# Substitutions in a minibinder against an Actinomycetota histidine phosphatase family protein

Target, a histidine phosphatase family protein from Actinomycetota: MRRLLVMRHGKSDWSTGMSDHDRPLNRRGIEAAKTMGRLLTEVGEAPDHVITSGATRAQTTAELARESGDWTAEMEVTDDLYGTGIDTVLSVVAGAPDVERLMIVGHEPVWSGLVAHLTGGAVAMKTATVAGIDLLVRDWEEAPLARSEMVFVLQPRHFAPVDP

Starting minibinder: MAIFNFSDEEFEELKKALMEIAQELAEYLDDEDVDKIVKELLRILIKLLGLEDIFEEAVEEVDIDDFGAFLDMIEEAYKEQR

Predicted starting complex, target first:
């Protein structure tokens, strides 16, 4: 059994005038990424490997989460997770290293579609949401045909502390 | 069947205009209102391009934060359909 963590990037900034691919996180998105990184470590869900969309907002989300959570995971960046369909995303997952817990960081609407495809569940994948999915497989290559279960959905708005 | 036929250059100009609209909406409206408006713009676009069968469900999951990425998906599907 393998665990897939499906994470949507944090909230983005529209004030910079950059291309969509290069549009950065806003302040709330930065803090949410850090919060989710720490949370995943705290609950024992830190990933062993991360594959992220090359879009700046996704890559920065992944980087901040890893840094904040003090993860030892290696990180892979690919535009195969940016603006692509579920079949392409599953191909990326199938090529993952032989690790127990894999995180992918990407975008709507594909992220909600992927969760529904794997689990049959409808999840509102708001920015910085992490869905945990168990795949009933022995290796990632089998992921495209996996039967799976949704294990958790975590969102940053329920965990952010109030700083006075 | 598409109601409009865009060249690659015309589609690029359309995407640019839609992104500028999204930027303006984000300046003046709260997130909930922006998300409703961009979703409606996308519903209109997929209809005009004849792509309802592909994107009718997907469009309901899109908000401002991935508006641009979804436009890229729509463009790719439109080019393949032509």
């Amino acid at each position: 059994m393998r665990r897939l963590l499906v994470m949507r990037h944090g909230k983005s900034d529209w004030s910079t005038g950059m291309s969509d691919h290069d549009r950065p996180l806003n302040r709330r998105g930065i803090e949410a990424a850090k919060t989710m990184g720490r949370l995943l470590t705290e609950v024992g869900e830190a990933p062993d490997h991360v594959i992220t969309s090359g879009a700046t907002r996704a890559q920065t989300t992944a980087e901040l989460a890893r840094e904040s959570g003090d993860w030892t995971a290696e990180m892979e960046v690919t535009d195969d997770l940016y603006g692509t369909g579920i079949d392409t995303v599953l191909s990326v997952v199938a090529g993952a290293p032989d690790v127990e817990r894999l995180m992918i960081v990407g975008h709507e609407p594909v992220w909600s579609g992927l969760v529904a495809h794997l689990t049959g569940g409808a999840v509102a994948m708001k920015t910085a949401t992490v869905a945990g999915i168990d795949l009933l497989v022995r290796d990632w290559e089998e992921a495209p045909l996996a039967r799976s279960e949704m294990v958790f959905v975590l969102q940053p708005r329920h965990f952010a502390p109030v700083d006075p | 069947m598409a109601i409009f036929n865009f060249s690659d250059e015309e589609f690029e100009e359309l995407k640019k205009a839609l992104m500028e609209i999204a930027q303006e909406l984000a300046e003046y409206l709260d997130d909930e209102d922006v998300d409703k408006i961009v979703k409606e713009l996308l519903r209109i676009l997929i209809k005009l391009l004849g792509l309802e069968d592909i994107f009718e469900e997907a469009v309901e999951e899109v908000d401002i934060d991935d508006f641009g990425a979804f436009l890229d998906m729509i463009e790719e599907a439109y080019k393949e359909q032509r």

All structures and binding effects described here are inferred by computation, not observed in experiments.

## Binder helices 1 and 4

With A22M/A26L/A69D/M73S, predicted affinity falls sharply. In the starting binder, Ala22 and Ala26 of helix 1 rest against target Trp14. In helix 4, Ala69 lies on target Tyr82 and hydrogen-bonds through its backbone to Asp20, while Met73 covers target Gly83, Pro109 and Val110. The mutant cannot be placed reliably, so crowding at Trp14, charge near Asp20 and loss of the methionine are only possible causes.

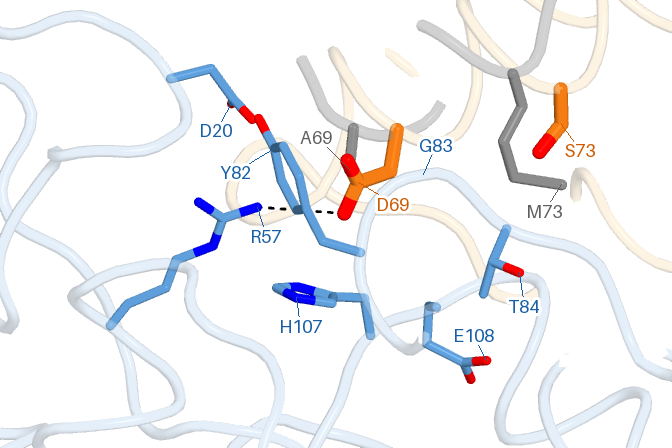
A69D and M73S near target Asp20, Tyr82, Gly83 and His107, with old side chains in gray, new ones in orange and target residues in blue. Each close-up shows one of several predicted models, with close polar atoms joined by dashes; the text counts only contacts that most of the models share.

After E76Y, the binder is expected to lose affinity relative to the starting design, which remains the current lead. Neither glutamate nor tyrosine at this helix 4 position touches the target consistently, so the contacts do not explain the loss.

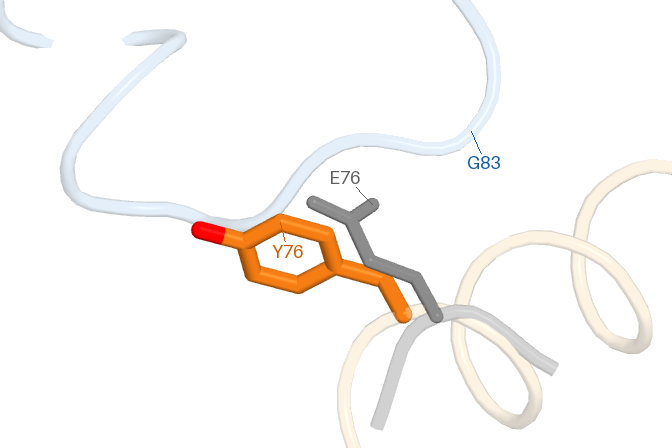
E76Y beside target Gly83.

D72E appears, in the model, to improve binding. Binder Asp72, in helix 4, hydrogen-bonds to target Tyr82, whereas Glu72 lies against that residue, and binder Met73 gains contact with target Thr84. The extra methylene probably gives a better fit to the tyrosine while preserving the charge. This mutant becomes the current lead.

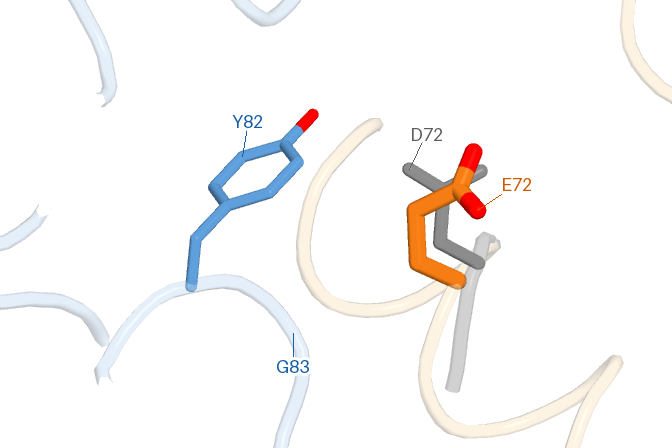
D72E with target Tyr82 and Gly83.

## Target Pro109 and the binder's acidic loop

Following V62Y, the binder is predicted to bind much more weakly than the current lead. Val62, in the loop after helix 3, sits against target Pro109, but tyrosine finds no lasting partner. Binder Glu61 also leaves Pro109, although Asp65 gains contact with target His9. The aromatic ring may be too large for the space that valine occupies.

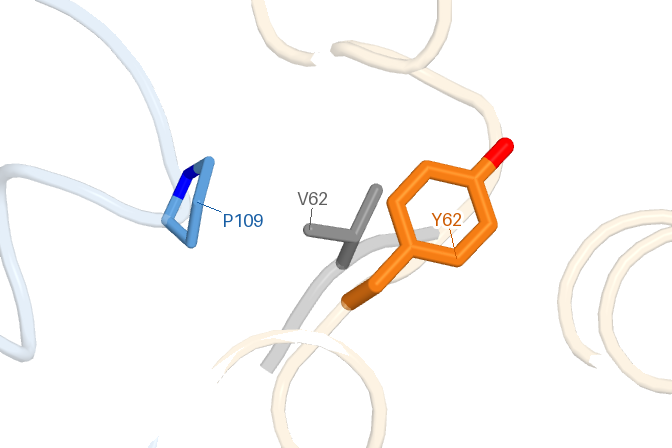
V62Y next to target Pro109.

Applied to the current lead, A26V/A58L/E61Y/D65E favors binding in the prediction. Binder Val26 and Leu58 present more hydrocarbon to the same target partners, Trp14 and Pro109. In helix 3, Tyr61 removes a negative charge near target Glu108, retains Pro109 and Ser112, and extends to Val123 and Ala124. In the loop, Glu65 keeps the salt bridge to target Lys11 and the hydrogen bonds to Ser12, and fits more closely against that serine.

Elsewhere, binder Gln23 trades side-chain contact with target Trp14 for a hydrogen bond to its backbone, and Met73 leaves target Thr84 and Pro109. Wider nonpolar coverage and reduced repulsion are plausible reasons for the gain, but no substitution can be credited alone. All four are carried forward in the new lead.

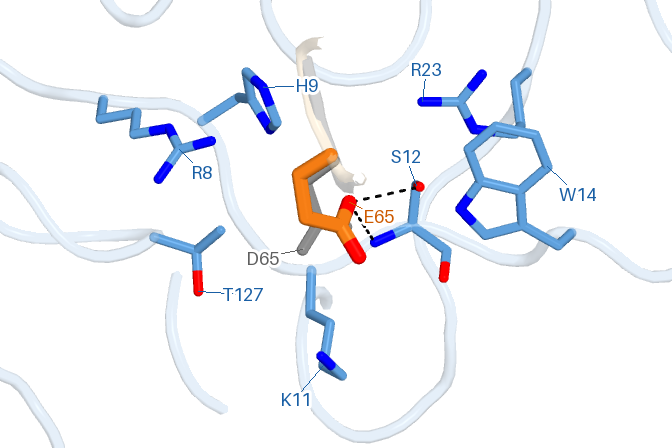
D65E among target residues including Lys11, Ser12, Arg23 and Thr127.

With Y61D/D63Y/E72Q/E76P, affinity is expected to drop steeply. Binder Asp61 no longer reaches target Val123 or Ala124, and Tyr63 leans on target Glu108 in place of the salt bridge from Asp63 to Arg8. Gln72 keeps target Gly83 but loses Tyr82. Pro76 gives up a marginal contact and may distort helix 4. Binder Met73 regains target Thr84 and Pro109, evidently without compensating.

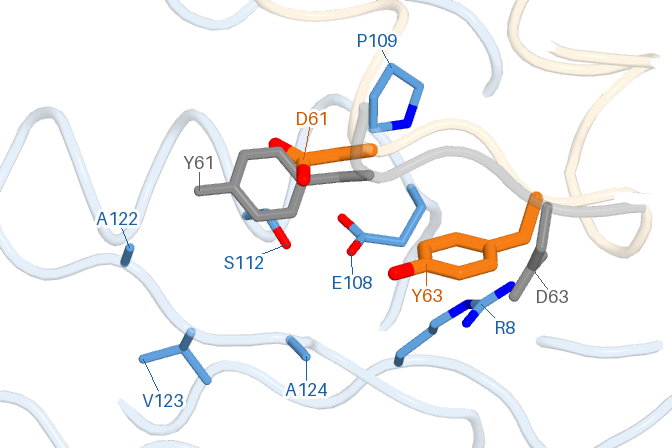
Y61D and D63Y with target Arg8, Glu108, Pro109, Val123 and Ala124.

After Y61A/D63S/A69Y/E76S, the binder shows a large predicted loss in affinity relative to the current lead. Binder Ala61 retains only target Pro109, Ser63 reduces the Arg8 salt bridge to a hydrogen bond, and Ser76 sits clear of the target. Tyr69 spreads onto target Gly83, Pro109 and Val110 and bonds to the backbone of Gly83 and Thr84. However, its own backbone bond to target Asp20 is gone, as are the contacts of binder Met19 with Asp20 and Glu72 with Tyr82, and the backbone bond from Met73 to Gly83. The new ring may displace its neighbors.

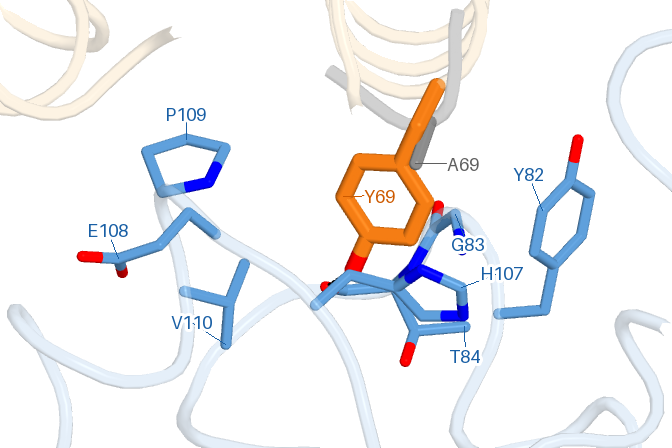
A69Y with target Tyr82, Gly83, Thr84, His107, Pro109 and Val110.

Y61V/D63S/F70Q/E76Y appears to impair modelled binding severely. Binder Val61 again holds only target Pro109, and Ser63 hydrogen-bonds to Arg8 without pairing charges. Gln70 stays on Pro109 but replaces an aromatic ring with a polar amide, and Tyr76 has no stable partner. Binder Asp66 and Glu72 also lose close contact with target Glu108 and Tyr82, respectively. Like the preceding two mutants, this one gives up both Tyr61 and Asp63, suggesting that at least one of them matters.

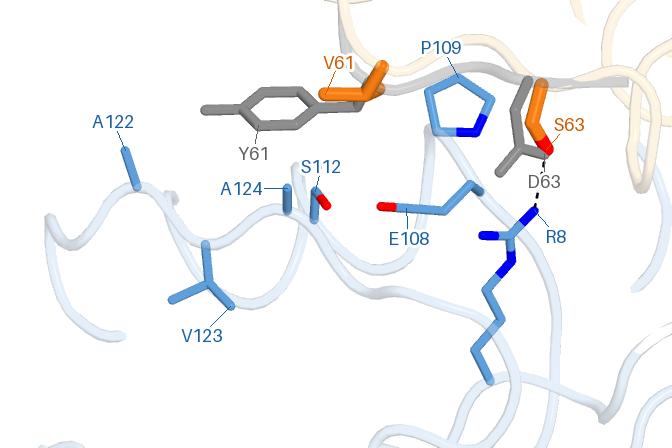
Y61V and D63S with target Arg8, Pro109, Ser112, Val123 and Ala124.

Following L41I/L58E/E65D/E72D, the binder is computed to bind more weakly than the current lead. Binder position 41, in helix 2, stays away from the target, while Glu58 puts a charge against nonpolar target Pro109. Asp65 preserves the polar bonds but fits less closely against target Lys11 and Ser12. Asp72 returns to hydrogen bonding with target Tyr82, and Met73 exchanges its backbone bond to Gly83 for contact with Thr84 and Pro109. The loss agrees with the earlier preference for Glu72, though the other substitutions may contribute.

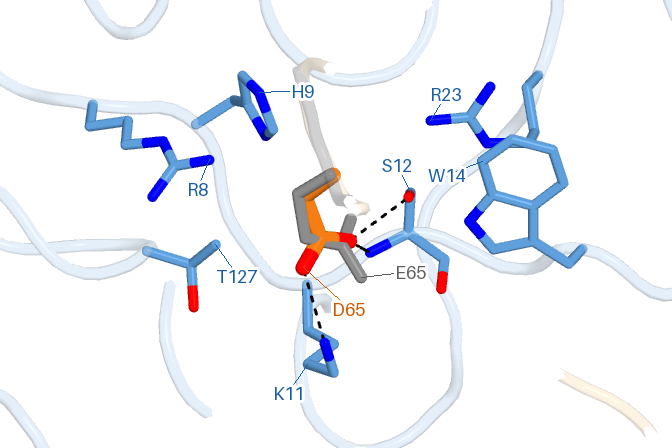
E65D with target Lys11, Ser12, Arg23 and Thr127.

Applied to the current lead, V62T/D66Q/G68N/A69E is predicted to disfavor binding strongly. In the lead, binder Asp66 forms salt bridges with target Arg8 and Arg57 and hydrogen bonds with His9, His107 and the Glu108 backbone. Neutral glutamine cannot supply those salt bridges. Val62 and Gly68 only graze target Pro109 and Asp20, and Ala69 sits against Tyr82 and His107, where glutamate may fit poorly. No dependable binding geometry emerges, leaving the cause unresolved.

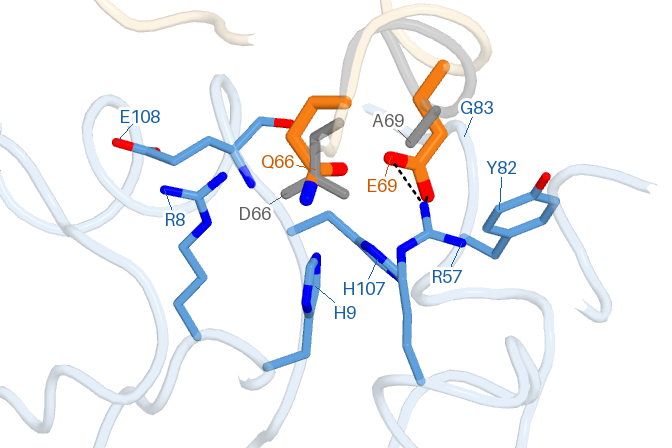
D66Q and A69E with target Arg8, His9, Arg57, Tyr82 and His107.

## The far end of binder helix 4

With E76I, predicted affinity stays about the same, and the lead is unchanged. Binder Glu76 skims target Gly83, Thr84 and Gly85, and isoleucine brushes only Gly83. Such peripheral contact probably contributes little with either side chain.

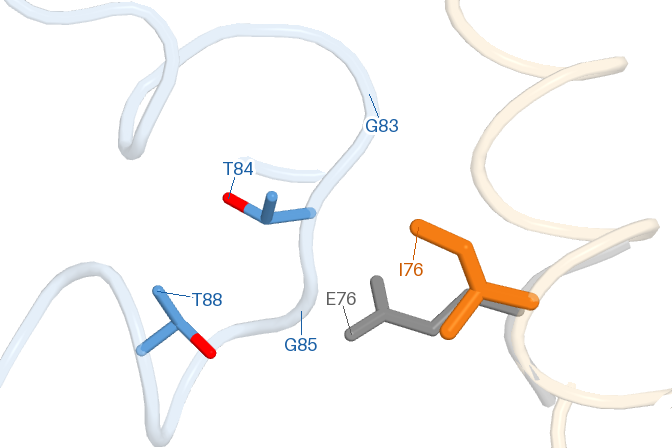
E76I near target Gly83, Thr84, Gly85 and Thr88.

After Q81S, the binder is expected to roughly match the current lead in affinity. Neither residue engages the target from this position near the binder's C terminus, which fits the neutral result. Gln81 is retained.

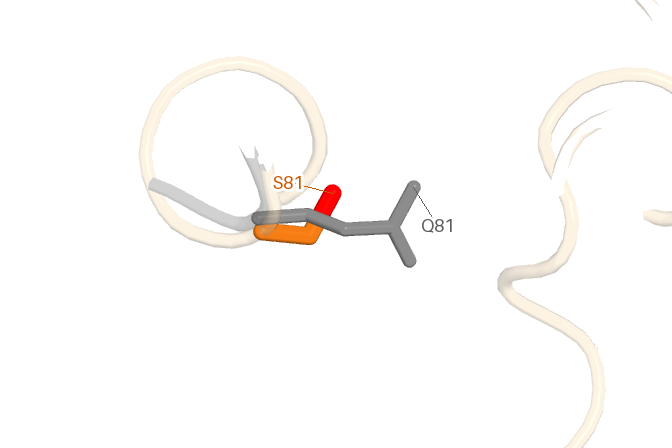
Q81S, with no target residue close enough to be drawn.

## The target's basic pocket and Trp14

V26P/E65Q/D66T/E76A appears to impair predicted binding heavily. Binder Gln65 and Thr66 remove the charges that pair with target Lys11, Arg8 and Arg57. Pro26 replaces a valine on target Trp14 and could disrupt helix 1, while Ala76 alters only a peripheral contact. The mutant's position on the target is uncertain, so these explanations rest on the lead's structure.

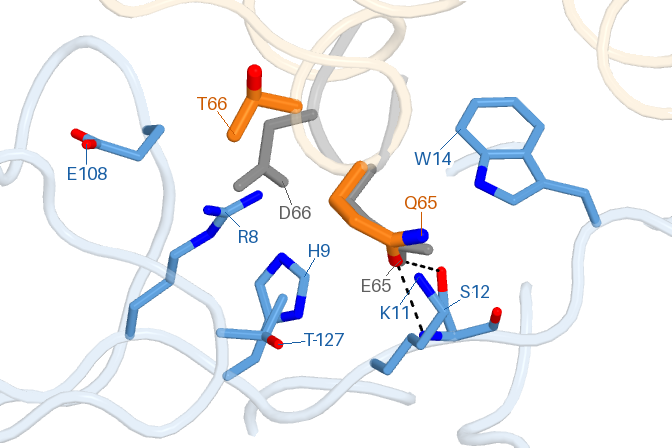
E65Q and D66T with target Arg8, His9, Lys11, Ser12 and Glu108.

Following Y61K/D63N/D66E/E72W, the binder is modelled as binding far more weakly. Binder Lys61 removes the ring that reaches target Val123 and Ala124, Asn63 lacks the charge that pairs with Arg8, and Trp72 adds bulk where glutamate meets Tyr82 and Gly83. Glu66 keeps its charge but may be too long for the pocket. Without a trustworthy model of the complex, these effects cannot be separated.

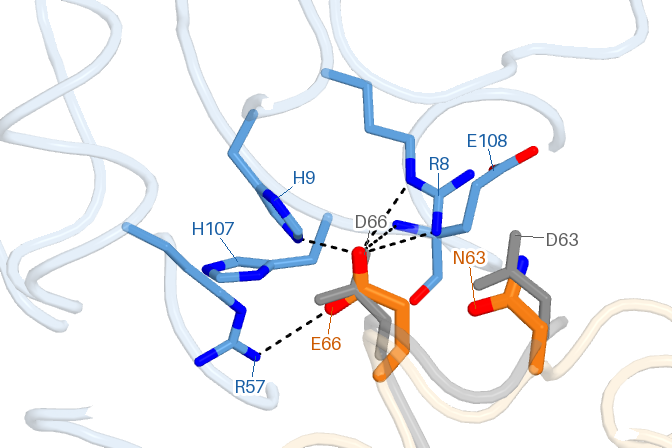
D66E and D63N with target Arg8, His9, Arg57, His107 and Glu108.

Applied to the current lead, A22E/D63L/E65K/E72Y greatly disfavors binding in the computation. Binder Lys65 reverses the charge that faces target Lys11, and Leu63 cannot form a salt bridge with Arg8. Glu22 and Tyr72 enlarge side chains that meet target Trp14 and Tyr82. Asp66 is intact, yet the mutant has no well-defined placement, suggesting that this residue is insufficient alone.

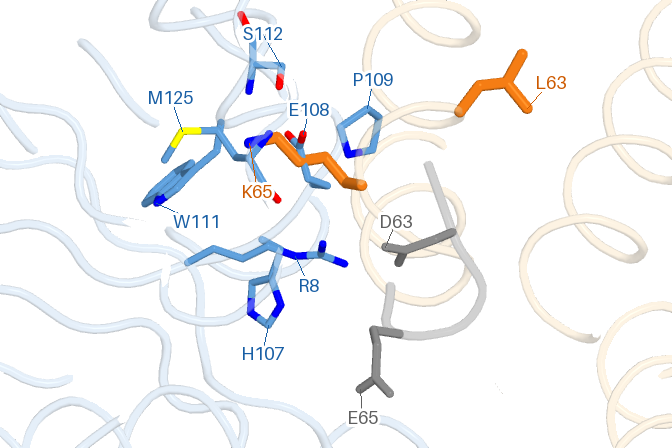
E65K and D63L, with the mutant overlaid on the lead's pose, shown with target Arg8, His107, Glu108 and Pro109.

With Q23V/E65D/D66S/F70Y, affinity is predicted to decrease greatly. Binder Ser66 only grazes target Arg8 and Glu108, losing the aspartate's polar network, and Asp65 pairs with target Arg23 instead of Lys11. Val23 rests on target Trp14 without the backbone hydrogen bond, and Tyr70 remains on Pro109. The binder shifts: Met19 leaves target Asp20, Ala22 leaves Trp14, and Asp31 trades its Lys11 salt bridge for bonds to Asn26 and Arg28. Loss of Asp66 is a plausible, though untested, cause of this movement.

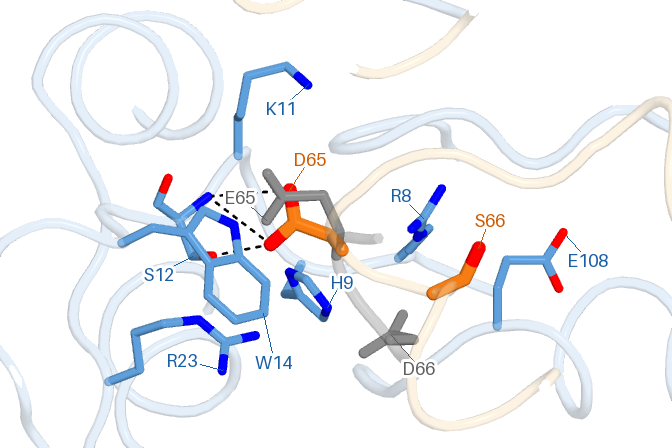
E65D and D66S with target Arg8, His9, Lys11, Ser12 and Arg23.

Q23E appears to have little effect on predicted binding. Binder Gln23 hydrogen-bonds to the backbone of target Trp14, whereas glutamate lies against that residue without the bond. The two arrangements seem interchangeable, and the lead keeps Gln23.

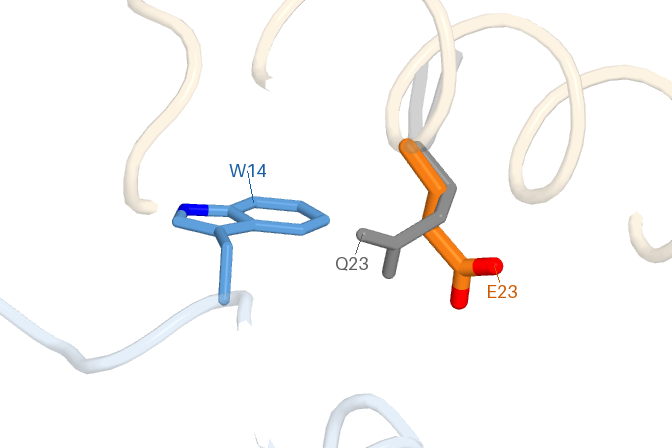
Q23E beside target Trp14.

## The resulting interface

The best design carries A26V/A58L/E61Y/D65E/D72E. It is predicted to bind far better than the starting binder, and its interface is modelled with confidence.

Final sequence: MAIFNFSDEEFEELKKALMEIAQELVEYLDDEDVDKIVKELLRILIKLLGLEDIFEELVEYVDIEDFGAFLEMIEEAYKEQR

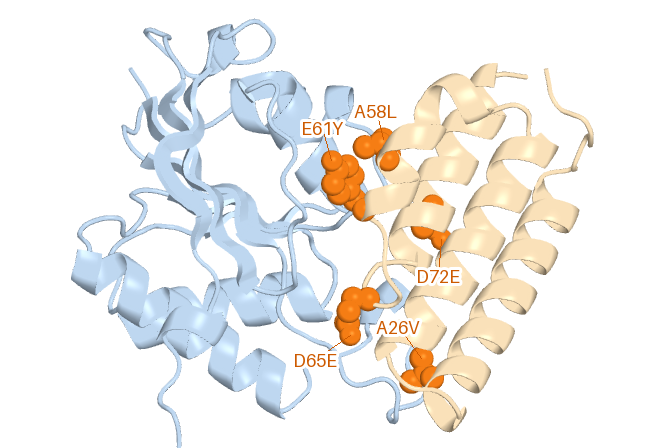
The whole final complex, with the target in pale blue, the binder in pale orange and side chains that differ from the start as orange spheres.

The predictions favor an acidic binder loop at the target's basic pocket, chemistry that suits its arginines, lysine and histidines. Asp63 pairs with target Arg8, Glu65 with Lys11 and Ser12, and Asp66 with Arg8, Arg57, His9 and His107, while Asp31 in helix 2 also meets Lys11. Every mutant that replaces Asp63 or Asp66 fares much worse, although each carries other substitutions too.

Around this loop, the favored side chains are mostly nonpolar. Binder Met19, Ala22, Val26 and Ile64 surround target Trp14. Leu58, Tyr61 and Phe70 cover target Pro109, with the tyrosine extending to Val123 and Ala124. Along target Tyr82 and Gly83, the predictions favor a small Ala69, Met73, and glutamate over aspartate at 72, the only gain traced to a single substitution.

The models argue against neutralizing or reversing the loop's charges, placing an acidic residue at 61 near target Glu108, and introducing tyrosine at 62 or 76. Glu23, Ile76 and Ser81 are tolerated in the binder but bring no predicted benefit.